# Swaps in a nanobody against a winged helix-turn-helix protein

The target is a winged helix-turn-helix domain-containing protein from Gammaproteobacteria.

Target sequence: MKQRFHPEMSAVTIDMLMHALSEPVRLNILLILDKRGLTACADVYAALGIGKTNASHHFRILRENGLIRATMIGRDLHTQIRHQELEAKFPGLVGMVLGAWREERAPEAGA

Starting nanobody, numbered sequentially along the chain: QVQLVESGGGLVQAGGSLRLSCAASGSISSLDIIGWYRQAPGKQRELVAVINSLGDTVYADSVEGRSTISSDNAKNTVYLQLSSLKPEDTAVYYCNAVRYISSYSDDEEDYWGQGTQVTVSS

Backbone model:
Amino acid sequence: MKQRFHPEMSAVTIDMLMHALSEPVRLNILLILDKRGLTACADVYAALGIGKTNASHHFRILRENGLIRATMIGRDLHTQIRHQELEAKFPGLVGMVLGAWREERAPEAGA
Amino acid sequence: QVQLVESGGGLVQAGGSLRLSCAASGSISSLDIIGWYRQAPGKQRELVAVINSLGDTVYADSVEGRSTISSDNAKNTVYLQLSSLKPEDTAVYYCNAVRYISSYSDDEEDYWGQGTQVTVSS
Repeated sequence: MKQRFHPEMSAVTIDMLMHALSEPVRLNILLILDKRGLTACADVYAALGIGKTNASHHFRILRENGLIRATMIGRDLHTQIRHQELEAKFPGLVGMVLGAWREERAPEAGA
Repeated sequence: QVQLVESGGGLVQAGGSLRLSCAASGSISSLDIIGWYRQAPGKQRELVAVINSLGDTVYADSVEGRSTISSDNAKNTVYLQLSSLKPEDTAVYYCNAVRYISSYSDDEEDYWGQGTQVTVSS
């Protein structure tokens, strides 16, 4: 069942991305996804040590602002960064943001 | 629009190995997630393994450590290597592919192959 909103990348603007990126929890989610790739949402919660409700809020913001895609695989929701689309429209942006965050906060986020 | 054809199924002894192939009629680089599901008689279809265009993989717990999924873009083919096969692995194995349609949410295209039978005798 496909009931999650994902904007077309053509509708994703820089201010949407900046909004989604302005939260340490969401940056940490993205670090985990950048390292692990396509990952079950529950494994991300576990890696961060945060509750499902708190995590779901942050996943929704990331998804609705174009950073991630959520897909059912088997019986579990999985998520991944929309790397190829984001790199095409905003070259270097995701790498720069995550690189800066990693350097600032390593190794606290799920290393 | 994309056709998926599985091959490599058959009868194998418990403890044996098998490699399944899924050939796509179009470029697999246009597909976002490709992989394998299986369905045993009287059971629901279940995940076996998937791979995305970046090479990330997801495996069901039941086959983790005993299976490897890989892709060959030049041949438009995805492979599933199964080893240490058990009678419980007996099922029809289906290739599945997903392409994201970037419109309003929930729009994906699913493609399914016709299936290949794997039978593991004890």

All structures and outcomes here are computed predictions of the interface, untested by experiment.

## Step 1. Val58Gly/Asp106Tyr

Val58Gly/Asp106Tyr ranks far worse than the starting design, which remains the parent sequence. Before the swaps, Val58 in the binder's CDR2 rests against target Leu38 and His78. Asp106 in CDR3 lies against target Gln3 and forms a backbone-to-backbone hydrogen bond with Arg4. The variant cannot be placed reliably on the target. Glycine removes a nonpolar side chain and tyrosine adds bulk, so either could be responsible.

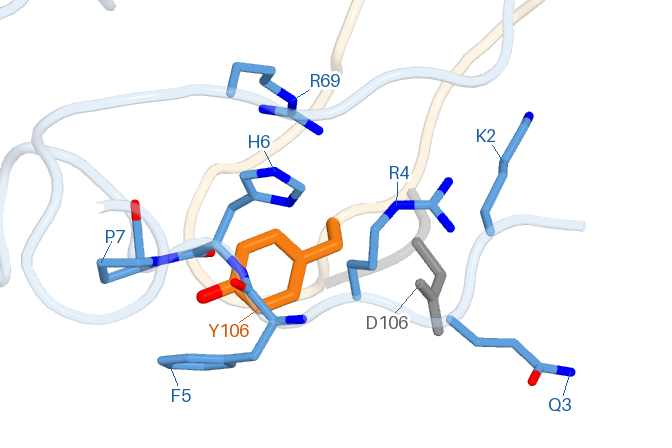
Asp106Tyr overlaid on the earlier pose near target Gln3 and Arg4, with the old side chain gray, the new one orange and target residues blue. Throughout, dashed lines are the polar contacts of just the one model drawn; the description keeps to bonds found in a majority of the models.

## Step 2. Asp56Ser/Ser105Leu

This pair is inferior by the score and is dropped. In CDR2, Ser56 preserves the aspartate's hydrogen bond to the backbone of target Leu38 but gives up its packing against Gly37 and Leu38. In CDR3, position 105 only grazes the target's N-terminal segment with either side chain. Binder Asn52 gains a hydrogen bond to target Gln80. The lost packing is a plausible cost, though the swaps are not separated.

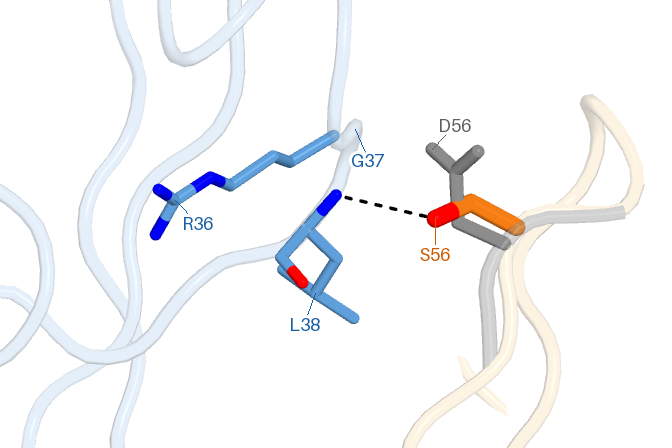
Asp56Ser beside target Arg36, Gly37 and Leu38.

## Step 3. Asp106Tyr

On its own, Asp106Tyr ranks far worse than the parent sequence. Again no dependable pose emerges to replace the aspartate's contacts with target Gln3 and Arg4. Tyrosine can make the same backbone bond in principle, so its bulk or the lost charge may be unsettling the loop. This swap is enough to account for step 1, leaving the effect of Val58Gly unknown.

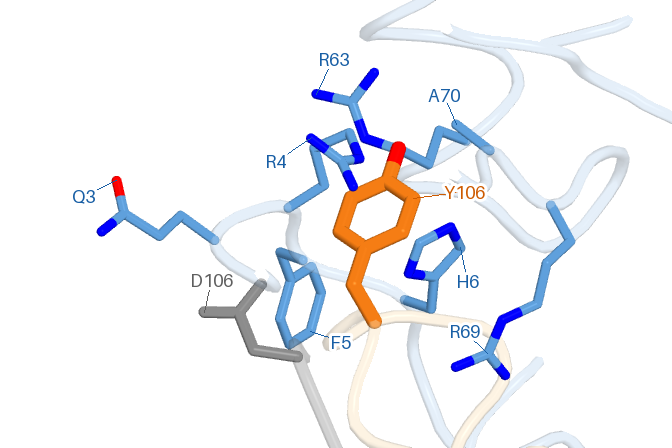
Asp106Tyr overlaid on the earlier pose near target Gln3, Arg4 and Arg69.

## Step 4. Tyr104Val

Tyr104Val is superior by the score and becomes the parent sequence. The CDR3 tyrosine lies against target Phe5, whereas the smaller valine only brushes Gln3. Further along the loop, binder Asp107 gains a hydrogen bond to target His6. The aromatic contact is evidently dispensable, and removing the ring may let CDR3 settle into a more favorable arrangement.

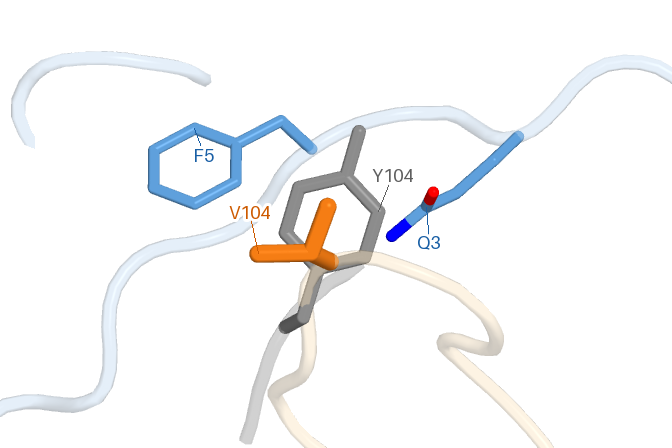
Tyr104Val with target Gln3 and Phe5.

## Step 5. Ser103Tyr/Asp107Asn

With these CDR3 swaps the design ranks far worse, so neither is kept. Ser103 hardly reaches target Phe5, while Tyr103 presses against His6 and Glu8. Asn107 loses the aspartate's hydrogen bond to His6 and only skims Gln3 and Arg69. Binder Asp106 gains packing on target Gln3 and Arg4, but Ser102 leaves Glu8. The added bulk, the lost charge or both may be rearranging the loop.

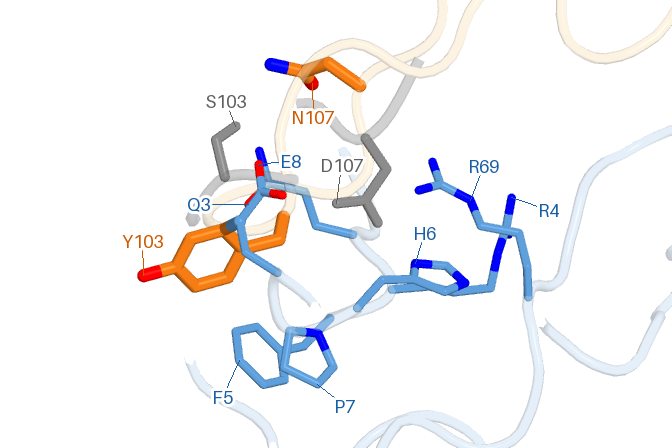
Ser103Tyr/Asp107Asn near target Phe5, His6, Glu8 and Arg69.

## Step 6. Arg99Glu/Asp110Glu

Arg99Glu/Asp110Glu ranks better, and both swaps join Tyr104Val in the parent sequence. Neither CDR3 position makes a lasting contact with the target before or after, so the contacts do not explain the gain. A more negative loop might suit a surface bearing target Lys2, Arg4 and Arg69, or the loop's own shape might change. Neither swap can be credited individually.

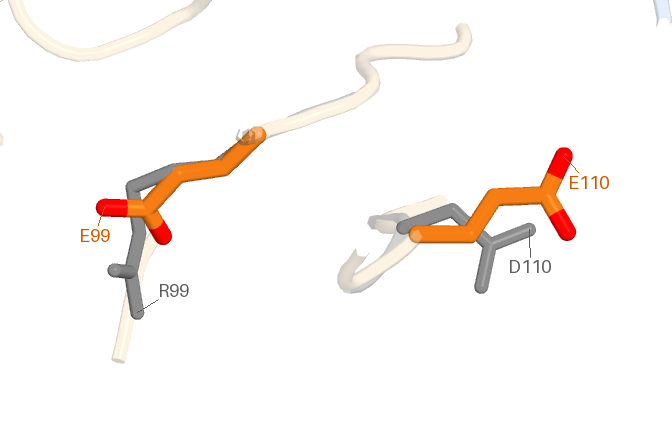
Arg99Glu/Asp110Glu, with no target residue close enough to be drawn.

## Step 7. Tyr100Gln

By the score, Tyr100Gln is inferior and the parent sequence stands. The CDR3 tyrosine lies across Arg69 and Thr71 on a target strand and hydrogen-bonds to Gln80. Glutamine retains only the packing on Arg69.

The binder shifts, and Asp107 loses its bonds to target His6 and Arg69, as does Glu108 to Thr71. Binder Asp32 and Asn52 now bond to Gln80, and Ile33 meets target Leu38, without making up the difference. Tyrosine's flat ring and polar tip appear to hold the wider loop in position.

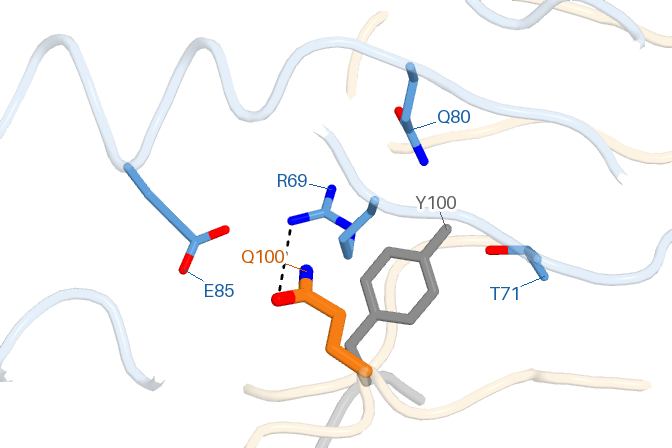
Tyr100Gln among target Arg69, Thr71 and Gln80.

## Step 8. Asp106Ser/Asp107Gly

This variant ranks worse and is set aside. Asp106 is by now only marginally in contact with target Lys2, but Asp107 hydrogen-bonds to His6 and, through its own backbone, to Arg69. Both replacements merely graze target Gln3. The pose moves, and binder Tyr100 loses its bond to Gln80, while Asp32, Ile33 and Asn52 gain the same contacts as in step 7. The contacts point toward position 107, although both swaps remove negative charge.

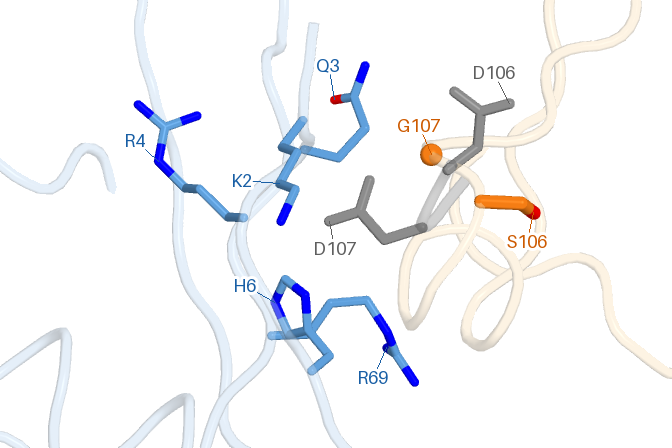
Asp106Ser/Asp107Gly near target Lys2, Gln3, His6 and Arg69.

## Step 9. Ser102Gln/Glu108His

The parent sequence stays, as Ser102Gln/Glu108His is inferior by the score. In CDR3, Gln102 sits against target Glu8 just as serine does. His108 trades the glutamate's hydrogen bond to target Thr71 for packing on Lys2. The binder repositions and its Asp107 lets go of His6 and Arg69. Glu108 may help tether the loop, but a contribution from the longer side chain at 102 cannot be excluded.

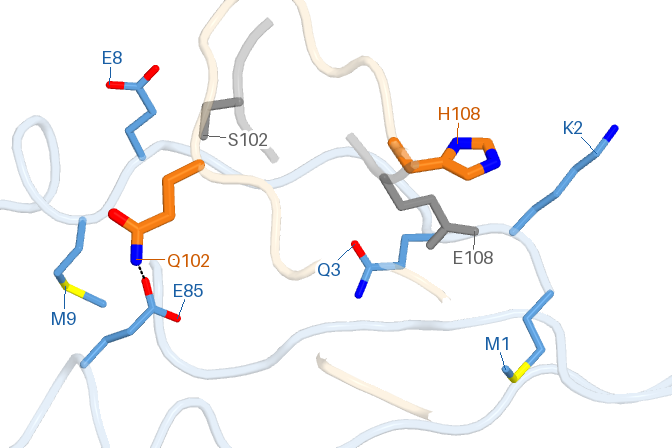
Ser102Gln/Glu108His near target Lys2 and Glu8, with the old binder overlaid on the new pose.

## Step 10. Ser53Gly/Tyr100Arg

Ser53Gly/Tyr100Arg ranks far worse and is discarded. CDR2 position 53 stays at the fringe of target Gln84 either way. Arg100 still meets target Arg69, now bringing positive charges together, and loses the tyrosine's contacts with Thr71 and Gln80. In the displaced pose, binder Asp32 forms a salt bridge with Arg69 and Asn52 bonds to Gln80, while Asp107 loses its hydrogen bonds. Position 100 looks the likelier cause.

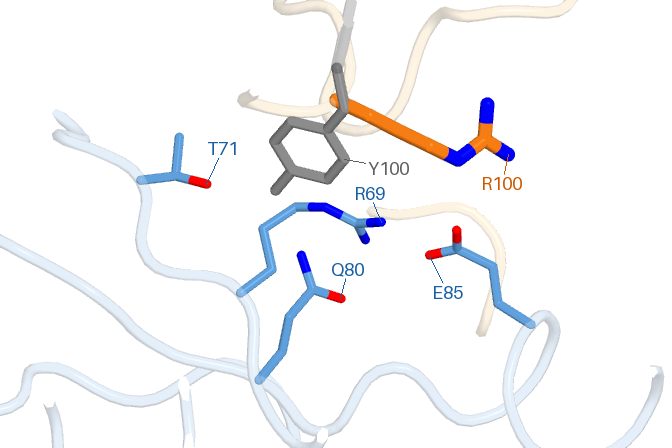
Tyr100Arg beside target Arg69, Thr71 and Gln80.

## Step 11. Ile33Tyr/Leu54Ile

The score finds this pair far inferior, and it is not carried forward. In the parent sequence, CDR1 Ile33 makes a nonpolar contact with target Ile73, and CDR2 Leu54 leans on the helical residues His83 and Gln84. The variant yields no trustworthy pose. Tyrosine may be too large at 33, or isoleucine's branch near the backbone may fit poorly at 54, and this step cannot distinguish them.

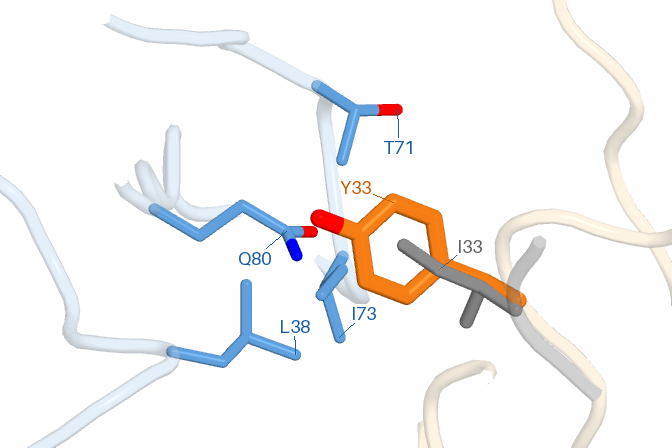
Ile33Tyr overlaid on the earlier pose near target Leu38, Thr71, Ile73 and Gln80.

## Step 12. Ser103Trp

Ser103Trp ranks far worse, leaving the parent sequence unchanged. The serine's backbone hydrogen-bonds to target Lys2. Tryptophan instead spreads over His6, Glu8, Arg69 and Arg82, with its backbone bonding to His6 and Glu8. Binder Asn52 also picks up target Gln80, and Asp106 packs on Arg4.

However, binder Tyr100 loses Thr71 and Gln80, and Asp107 loses His6. As may be true of tyrosine in step 5, a large ring here seems to make its own contacts at the expense of more useful ones.

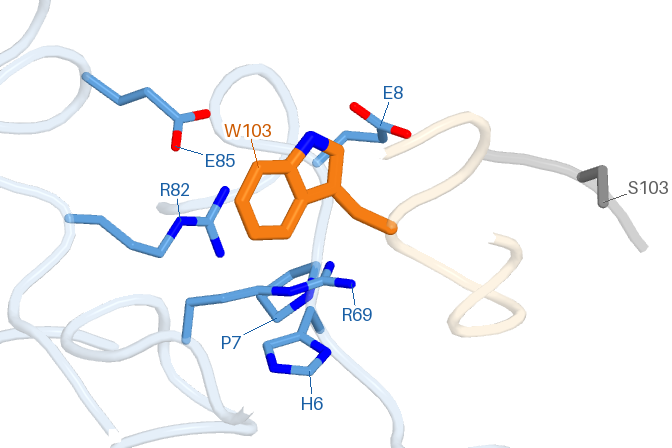
Ser103Trp near target His6, Glu8, Arg69 and Arg82, with the old binder overlaid on the new pose.

## Step 13. Ser105Glu

Ser105Glu ranks about level with the parent sequence and is not adopted. The CDR3 serine only brushes target Met1 and Lys2, and glutamate finds no consistent partner. The position seems peripheral, and extra negative charge on this loop is not automatically a benefit.

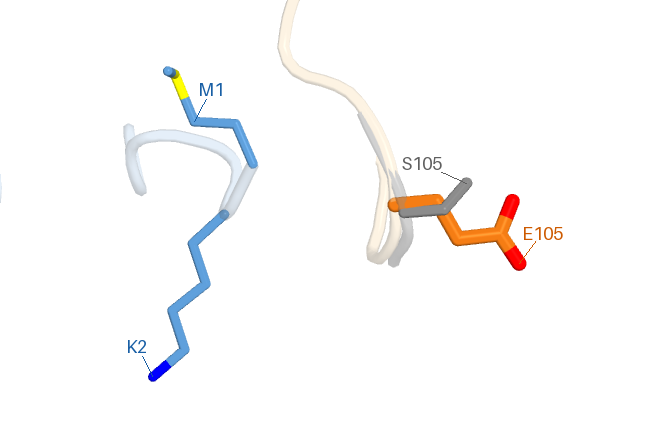
Ser105Glu near target Met1 and Lys2.

## Step 14. Asp56Tyr

Asp56Tyr is far inferior by the score, so aspartate stays. The tyrosine lies against target Arg36 and Gly37, giving up both the packing on Leu38 and the hydrogen bond to its backbone. The pose changes enough to break the CDR3 bonds from Asp107 to His6 and Arg69 and from Glu108 to Thr71. Together with step 2, this suggests that the target loop suits a compact polar side chain that can both pack and bond.

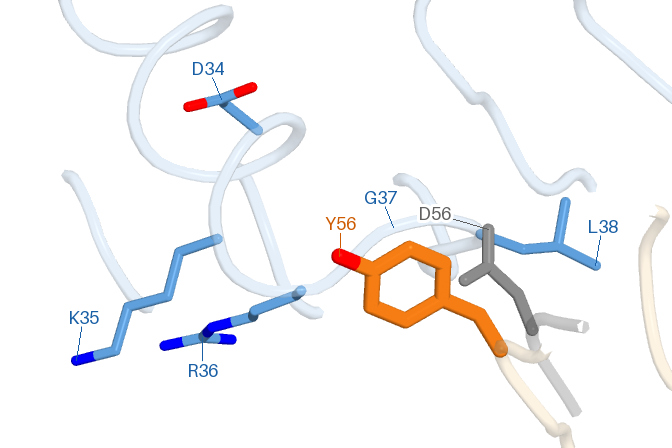
Asp56Tyr along target Arg36, Gly37 and Leu38.

## Step 15. Tyr100Asn

With Tyr100Asn, the design ranks far worse and the swap is rejected. No convincing pose remains once the tyrosine spanning target Arg69, Thr71 and Gln80 is gone. Asparagine is shorter than the glutamine of step 7 and probably covers even less of that surface. Polarity alone does not seem to replace the ring's shape and reach.

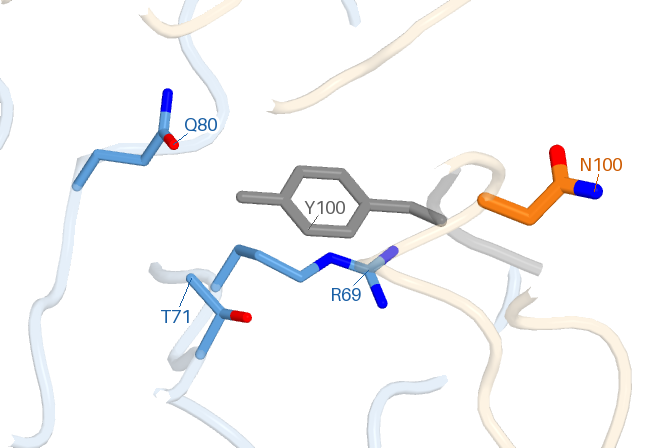
Tyr100Asn overlaid on the earlier pose with target Arg69, Thr71 and Gln80.

## Step 16. Tyr100Arg

Tyr100Arg alone is far inferior by the score and is not kept. Arginine packs on target His6 and Arg69 and bonds to the backbone of Ala70, but it abandons Thr71 and Gln80 and sits close to Arg69's like charge. As the pose shifts, binder Asp106 engages target Arg4, Asp107 trades His6 and Arg69 for Gln3, and Ser102 leaves Glu8.

The loss in step 10 therefore does not require Ser53Gly. Repulsion may contribute, but neutral replacements also rank worse, so the missing tyrosine is the likely common cause.

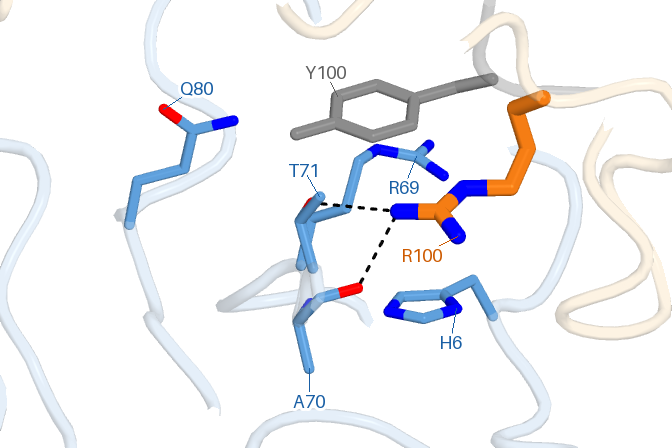
Tyr100Arg among target His6, Arg69, Ala70, Thr71 and Gln80.

## The resulting design

The best design carries Arg99Glu/Tyr104Val/Asp110Glu. It ranks far better than the start and has a confidently predicted interface.

Final sequence: QVQLVESGGGLVQAGGSLRLSCAASGSISSLDIIGWYRQAPGKQRELVAVINSLGDTVYADSVEGRSTISSDNAKNTVYLQLSSLKPEDTAVYYCNAVEYISSVSDDEEEYWGQGTQVTVSS

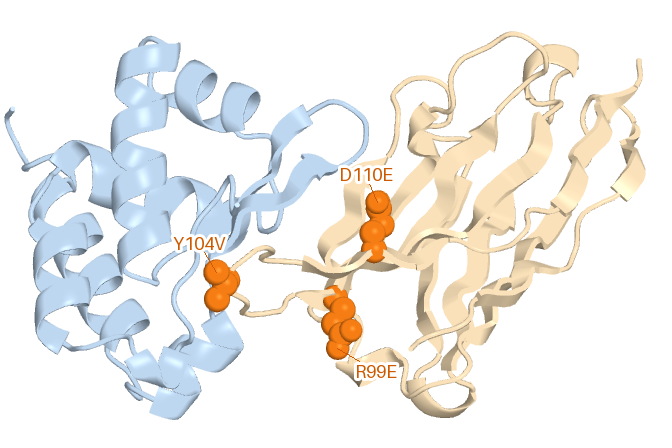
The final complex, with the target pale blue, the binder pale orange and the side chains that differ from the start as orange spheres.

## What the predictions favor for this target

The clearest preference is for tyrosine at binder position 100, covering target Arg69 and Thr71 and bonding to Gln80. Aspartate is favored at 56, against target Gly37 and Leu38. Binder Asp107, bonded to His6 and Arg69, and Glu108, bonded to Thr71, also appear valuable, although neither is swapped alone.

Nonpolar binder residues complete the modelled interface: Ile33, Leu47 and Val50 on target Ile73, Val58 on Leu38 and His78, and Leu54 on His83 and Gln84. Framework Tyr37 bonds to the backbone of target Gly74. Their individual importance is untested.

Near the target's N-terminal segment, the predictions favor modest side chains, with serine at 102 and 103, valine at 104 and aspartate at 106. Glutamates at 99 and 110 help as a pair without steady target contact.

The predictions argue against large aromatics at binder positions 56, 103 and 106, and against glutamine, asparagine or arginine at 100. New contacts tend not to pay when they displace the hydrogen bonds of Tyr100 and Asp107.